# Fitting a minibinder to ribonuclease VapC

This site on the ribonuclease VapC from Bosea poses a mixed chemical problem. A helix presents charges of both signs alongside small glycine and alanine residues, while neighboring strands offer oily side chains and exposed backbone. A binder has to cover the nonpolar surface without leaving polar groups cut off from both water and a partner.

The target sequence: MSSVALDASFIVKLLVDESGSRLAQAVLEGYEAAGSVFLAPSHALAEIGEVLCRKLRKGSIESVQFERALDSATRRVASNDLTSLLAVAAKIAIDHGVSVYDALYVALADQAGALMLTADRKLAEKLRPTPFAPLILCVDESGLIFYGEP

The starting minibinder, 91 residues long: MELKELAKELQEKRREKASKKALQKAVDKVLEAMEKNPAAAKLYEKMLDRRDWRYEKGPSSLLPFGEDADEDDTIDFVLGSVAVYLAIQKR

Predicted complex (target, then binder):
Amino acid sequence: MSSVALDASFIVKLLVDESGSRLAQAVLEGYEAAGSVFLAPSHALAEIGEVLCRKLRKGSIESVQFERALDSATRRVASNDLTSLLAVAAKIAIDHGVSVYDALYVALADQAGALMLTADRKLAEKLRPTPFAPLILCVDESGLIFYGEP
Amino acid sequence: MELKELAKELQEKRREKASKKALQKAVDKVLEAMEKNPAAAKLYEKMLDRRDWRYEKGPSSLLPFGEDADEDDTIDFVLGSVAVYLAIQKR
């Protein structure tokens, strides 16, 4: 009965086979094996959609992959209510110079006592000097990047 | 703490394109460290079961599905198990 928070960048690696996807899939499988609960704020679906559209426009994925990824996202991503998170997220955004959209993931993870899994190295680096660094586990093509100490 | 550092070492060796022998040894160190932690060992065992993966050549192989396995897939699987174990322990 553990929780982990996922941002859109990490979820997209589960939906589309690209660099870093095998590691993301292994992480997902481990949480499933542990009986963990995946958390994502309700705006995550819109962000996932935007990323997938951009990949399609660039030709990084084909129409069949795009359609399957959208269908999978709508069936598998559970939404969490933003109402209780917004004030905290706005404070994080102001204090640390990140978007409210990104801060919502951080707020959700902090509230749940969970790590935030992200594939967005740029976001992770912005959070490195903040008190939220220990919450961040970045997963990209280079592997696991821990931003806090044990 | 030891497990985190061993996982970092494994990632570095892959990034440096270390030999198959060196990569296998780094994987073995991570797995040995996981076996010393009952919770980590149990997690890894469940992950292997969910994939229906088994050791093909017994303990001397130490790769989940033998010497014909995709090295990157194996390394990512091991790294994923470490990530989840450490994440669960942070509570």

None of these binders has been made or assayed, so every structure and outcome here is computed rather than measured.

In the starting model, the binder's third helix lays L43 and M47 against the target helix, while its R50 and R51 form salt bridges with target E32 and E29. Its fourth helix sets V84 against target V27, G30 and Y31, and its first helix reaches the target's C-terminal stretch. Each round makes two swaps in the incumbent, the best design so far.

1. What comes of swapping D to E at position 70 and R to Q at position 91? The pair is predicted to stabilize the complex. Both sit in binder loops. E70 gives up the salt bridge that D70 made with target R22, and where R91 rested against target S2, Q91 grazes target S2, S3, G113 and A114. The binder shifts, its R54 gaining a salt bridge with target E29 and its K46 a hydrogen bond to the backbone of target A33, though some packing is lost elsewhere. The benefit may come from this resettling, but neither swap can be credited alone. Both carry forward in the new incumbent.

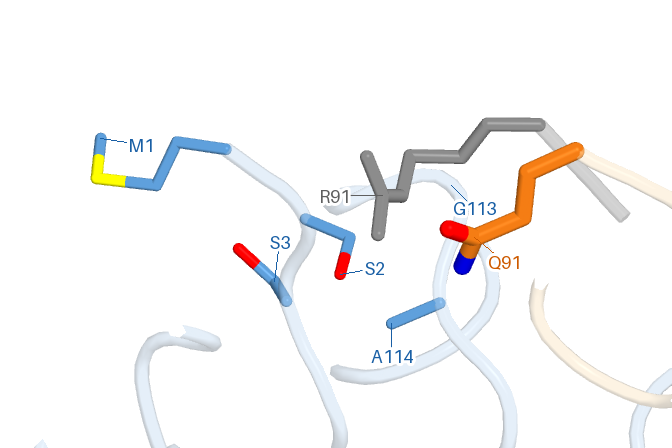
R to Q at position 91, with the old side chain in gray, the new one in orange, and target residues including S2, S3, G113 and A114 in blue. Each close-up shows one of several predicted models, with close polar atoms joined by dashes; the discussion ignores those that don't recur across predictions.

2. How does the incumbent take R to Y at position 50 and V to L at position 84? Binding is predicted to diminish sharply, and the incumbent stays. Tyrosine cannot reproduce the salt bridge from binder R50 to target E32, and leucine adds bulk where binder V84 meets target V27, G30 and Y31. Either could be responsible, but the variant cannot be placed reliably on the target, so there are no new contacts to inspect.

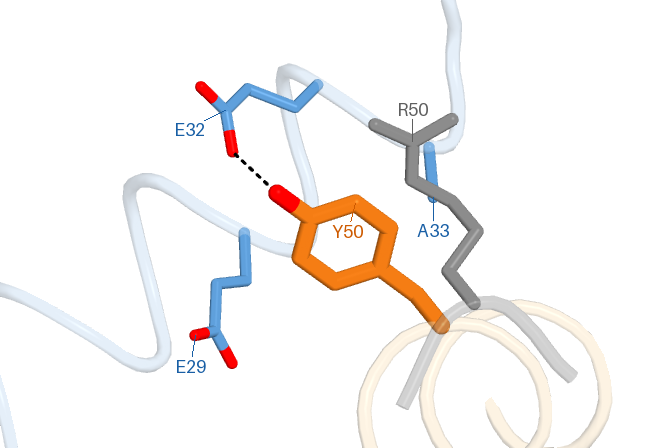
R to Y at position 50, with target E29, E32 and A33.

3. What about P to A at position 64 with A to S at position 87? Predicted binding is essentially unchanged. Loop position 64 has no lasting contact either way. On the fourth helix, serine turns alanine's light touch on target Y31 into a hydrogen bond, but the binder shifts and loses the salt bridges from its K4 and R54 to target E149 and E29. Gain and loss may cancel, and neither swap is kept.

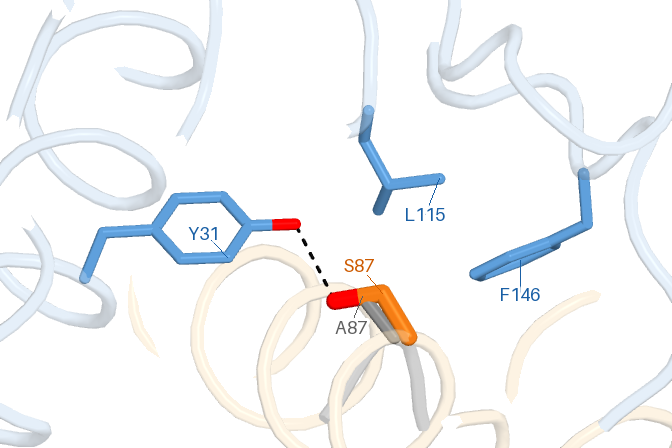
A to S at position 87, with target Y31, L115 and F146.

4. Does anything change with K to A at position 46 and A to T at position 87? The complex is predicted to be about as stable as before, so the incumbent remains. Threonine, with both a hydroxyl and a methyl group, hydrogen bonds to target Y31 and contacts target L115 and L137. On the third helix, however, alanine loses lysine's hydrogen bond to the backbone of target A33, and binder L43 lets go of target A33 and A34. One helix seems to gain what the other gives up.

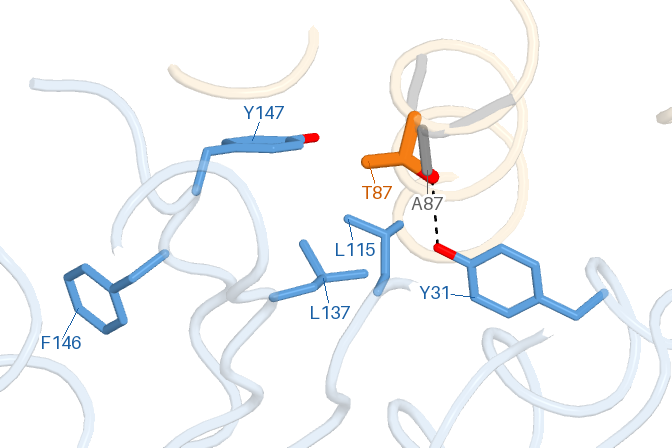
A to T at position 87, with target Y31, L115 and L137.

5. Where do F to Y at position 77 and Q to M at position 91 lead? Together they are predicted to destabilize the complex, and both are dropped. Locally they look attractive: on the fourth helix, Y77 firms up a faint contact with target A26 and E29 and hydrogen bonds to the latter, while M91 reaches target L115 and L135. But the binder shifts, its Q11 trades a backbone hydrogen bond with target L144 for one with I145, and its L43 leaves target A34. That rearrangement may cost more than the new contacts return.

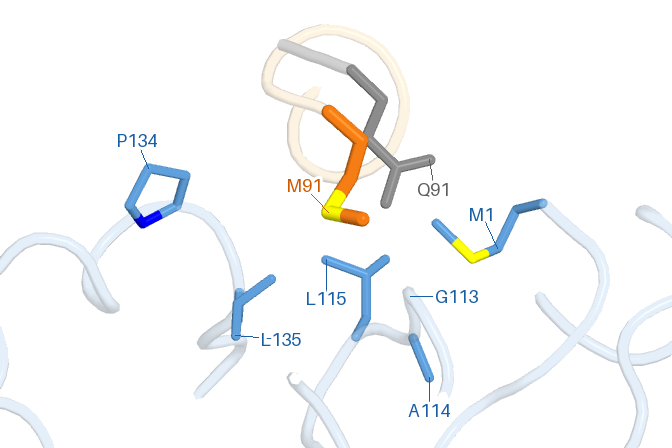
Q to M at position 91, with target L115, P134 and L135 and the old binder laid onto the new pose.

6. What is the effect of K to E at position 8 and L to F at position 62? Predicted binding holds level, and the incumbent stands. Position 8, on the first helix, has no steady partner with either charge. In the loop, phenylalanine keeps leucine's contacts with target L14 and R76, adds target L28 and V77, and hydrogen bonds through its backbone to target E32 and R76. The contacts do not explain why this brings no gain.

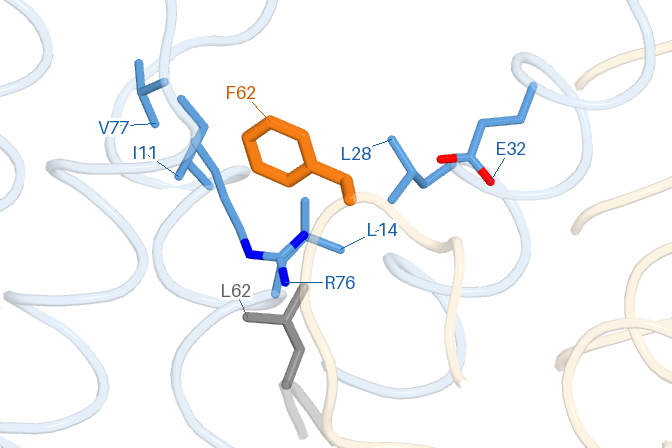
L to F at position 62, with target L14, L28, E32, R76 and V77 and the old binder laid onto the new pose.

7. How do G to V at position 80 and Q to E at position 91 fare? They are predicted to destabilize the complex severely and are discarded. No dependable bound arrangement emerges, so any explanation is tentative. Binder G80, on the fourth helix, skims target L23, A26 and V27, and there may be no room there for a branched side chain. Glutamate also adds a negative charge at the binder's tip, where the nearby target side chains are uncharged.

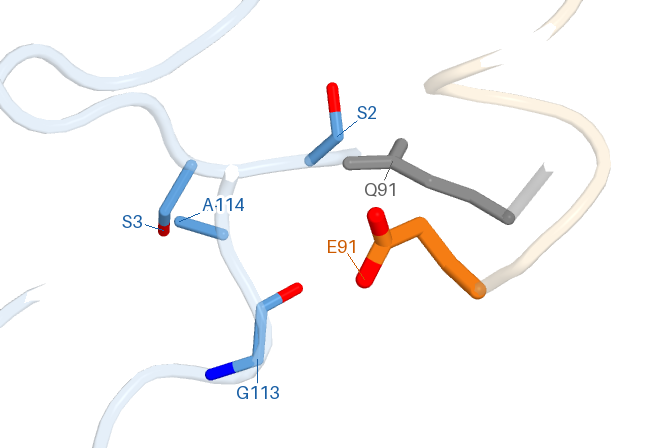
Q to E at position 91, with target S2, S3, G113 and A114.

8. What follows from two loop swaps, L to F at position 63 and P to A at position 64? They are predicted to leave binding much as it is, and neither carries forward. Position 63 stays against target Q25 while exchanging target D17 for L14, and position 64 again finds no regular partner. Binder R54 loses its salt bridge with target E29. The loop appears to tolerate these changes without profiting from them.

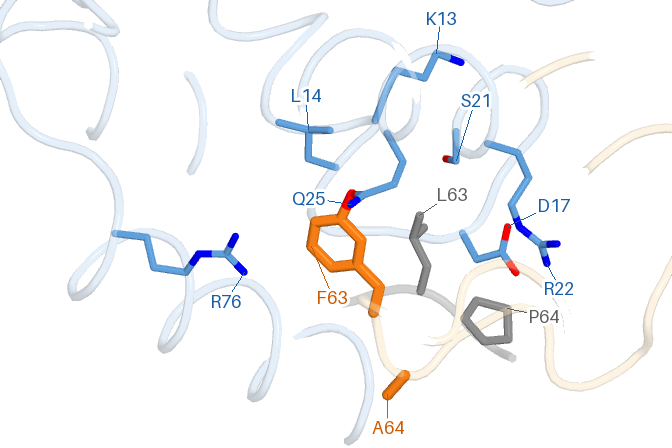
L to F at position 63 and P to A at position 64, with target L14, D17 and Q25.

9. What happens with F to W at position 77 and V to E at position 84? The pair is predicted to diminish binding greatly, leaving the incumbent in place. The model cannot settle on how this variant docks. Glutamate would bring a charge into valine's largely nonpolar seat on target V27, G30 and Y31, where shedding water is likely to be costly. Tryptophan might also crowd target A26 and E29, which phenylalanine only brushes.

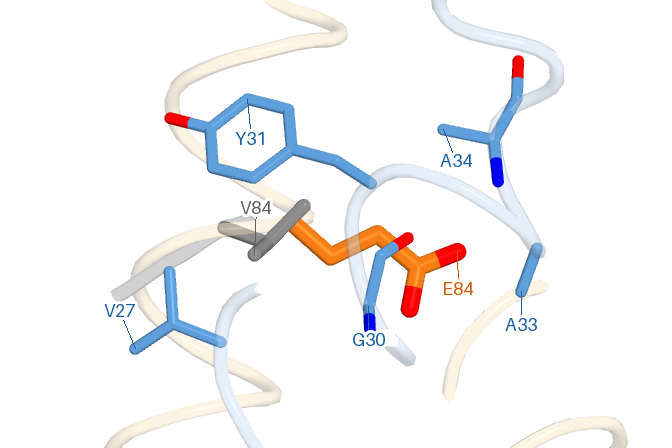
V to E at position 84, with target V27, G30 and Y31.

10. And R to Y at position 50, this time with P to Y at position 64? The swaps are predicted to destabilize the complex strongly, and neither is kept. Y50 still lies against target E32 and A33, but arginine's salt bridge is gone, and binder L43 and K46 also lose contacts with that end of the target helix. Since position 64 has no steady contact as proline, alanine or tyrosine, losing R50 is the likelier cause, although an effect on the loop cannot be excluded.

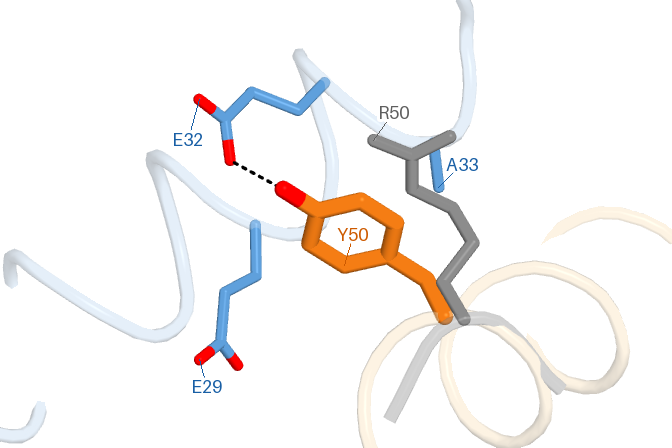
R to Y at position 50, shown beside target E29, E32 and A33.

11. What do K to I at position 46 and V to I at position 84 do? They are predicted to diminish binding steeply, so the incumbent holds. The binder docks differently: I46 merely grazes target A26, where lysine bonded to the backbone of target A33, and I84 touches target V27 and L137, having left G30 and Y31. Losing K46 is tolerated in round 4, which suggests that even one extra carbon at position 84 is hard to accommodate, though I46 may contribute.

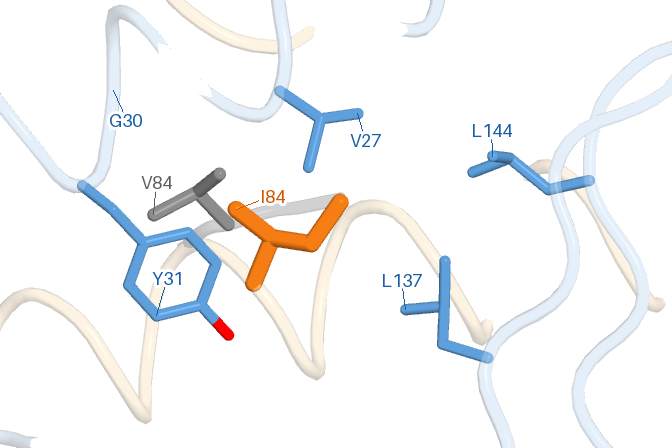
V to I at position 84, with target V27, G30, Y31 and L137.

12. How does the design respond to K to Y at position 4 and K to R at position 29? This combination is predicted to boost binding. On the first helix, lysine's salt bridge with target E149 gives way to a tyrosine that rests on target F146 and P150 and hydrogen bonds to the backbone of F146. Binder K46 loses its hydrogen bond to target A33, and binder L62 leaves target R76. Position 29, on the binder's second helix, has no steady contact before or after, so tyrosine's pairing of a ring with a polar group probably supplies the gain. Both swaps enter the new incumbent.

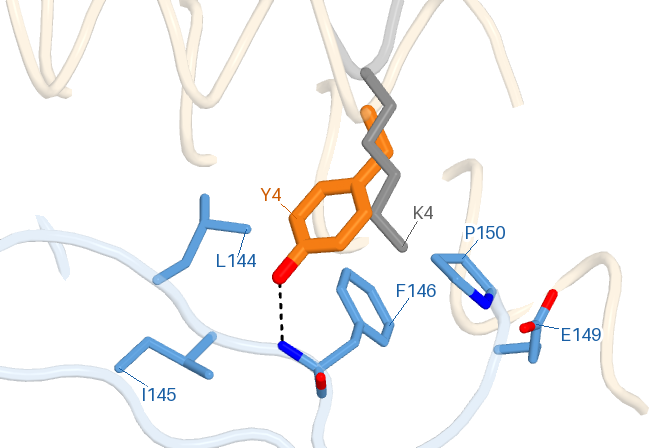
K to Y at position 4, with target F146, E149 and P150.

13. What results from R to Q at position 15 and D to N at position 76? The predicted stability of the complex hardly moves, and the incumbent is retained. Position 15, on the first helix, only skims target S142 in either form. On the fourth helix, asparagine preserves aspartate's packing against target R22 and L23 but forfeits the salt bridge. The incumbent's D72 and D73 also pair with target R22, which may make this charge dispensable.

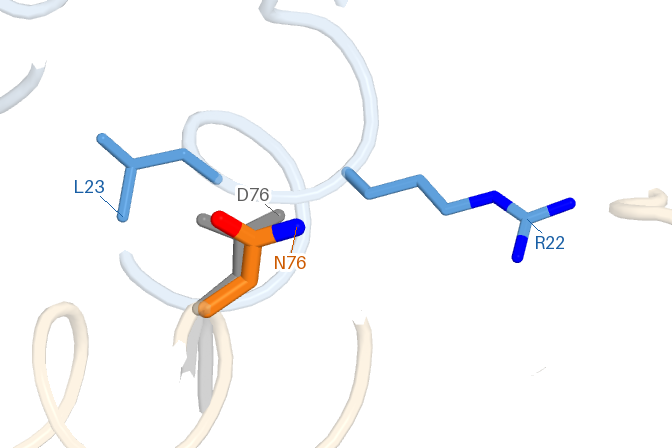
D to N at position 76, with target R22 and L23.

14. How do M to A at position 47 and A to L at position 87 play out? They are predicted to destabilize the complex by a wide margin and are set aside. L87 adds target Y31 to alanine's contact with target L115, but A47 cannot reach target E29 and G30 as methionine did. Binder R51 also loses its salt bridge with target E29. Methionine may brace the third helix against the target, or leucine may wedge the surfaces apart.

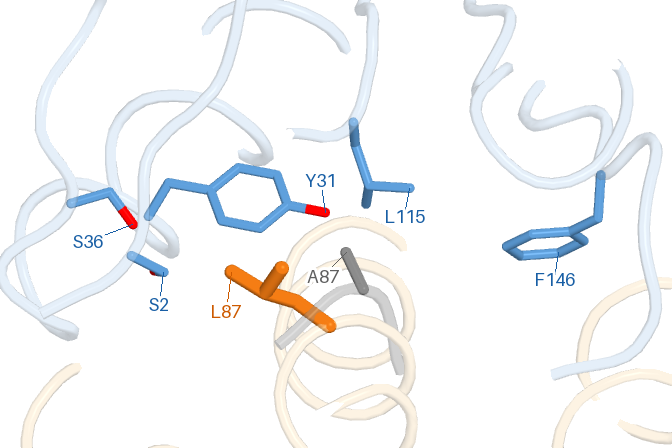
A to L at position 87, with target Y31, L115 and F146.

15. What of L to F at position 79 with V to L at position 84? Binding is predicted to diminish drastically, and neither swap is adopted. With both changes on its fourth helix, the binder takes up a different position. Residue 79 moves from target L144 to F146 and P150, while residue 84 keeps target V27 and Y31 but trades G30 for L137. Added bulk plausibly unseats the helix, in keeping with the other rounds that replace binder V84, though none changes it alone.

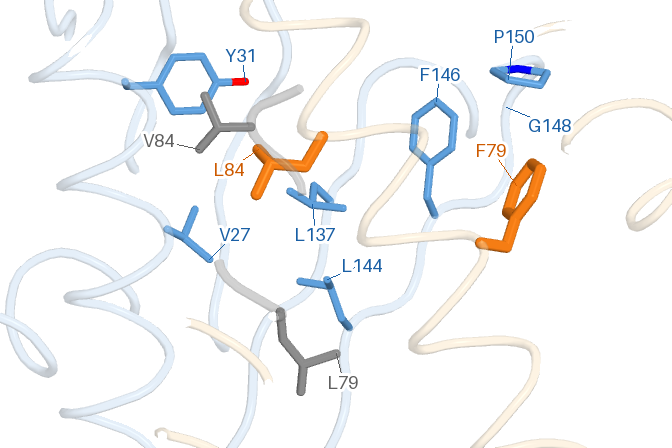
V to L at position 84 and L to F at position 79, with target V27, Y31, L137, L144, F146 and P150.

The best design overall comes from round 12. Its four swaps, K to Y at position 4, K to R at position 29, D to E at position 70 and R to Q at position 91, are together predicted to stabilize the complex relative to the start, and its interface is modelled with confidence.

Its sequence: MELYELAKELQEKRREKASKKALQKAVDRVLEAMEKNPAAAKLYEKMLDRRDWRYEKGPSSLLPFGEDAEEDDTIDFVLGSVAVYLAIQKQ

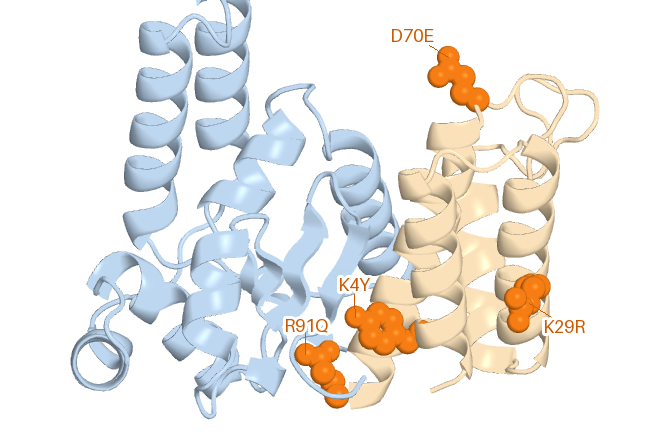
The whole final complex, with the target in pale blue, the binder in pale orange and the side chains that differ from the start as orange spheres.

So what does this target want from a binder? At the center, the predictions favor a compact, nonpolar face on the fourth helix: V84 against target V27, G30 and Y31, a tiny G80, L79 and A83 on target L144, and L86 on target F146. Alanine, serine and threonine all appear acceptable at binder position 87. On the third helix, they favor nonpolar L43 and M47 over the target's small helical residues, with positive R50 and R51 facing target E32 and E29.

Around the edges, the favored design has an aromatic Y4 on target F146 and P150, neutral polar Q11 and Q91 bonding to target backbone, and a group of aspartates around target R22. The predictions argue against bulk or charge at binder position 84 and against replacing R50 with tyrosine. With less evidence, they also discourage enlarging positions 79 and 80 or trimming M47. All of this is inferred from paired swaps, but the pattern recurs: an added contact tends to bring no predicted gain when it comes with the loss of established ones.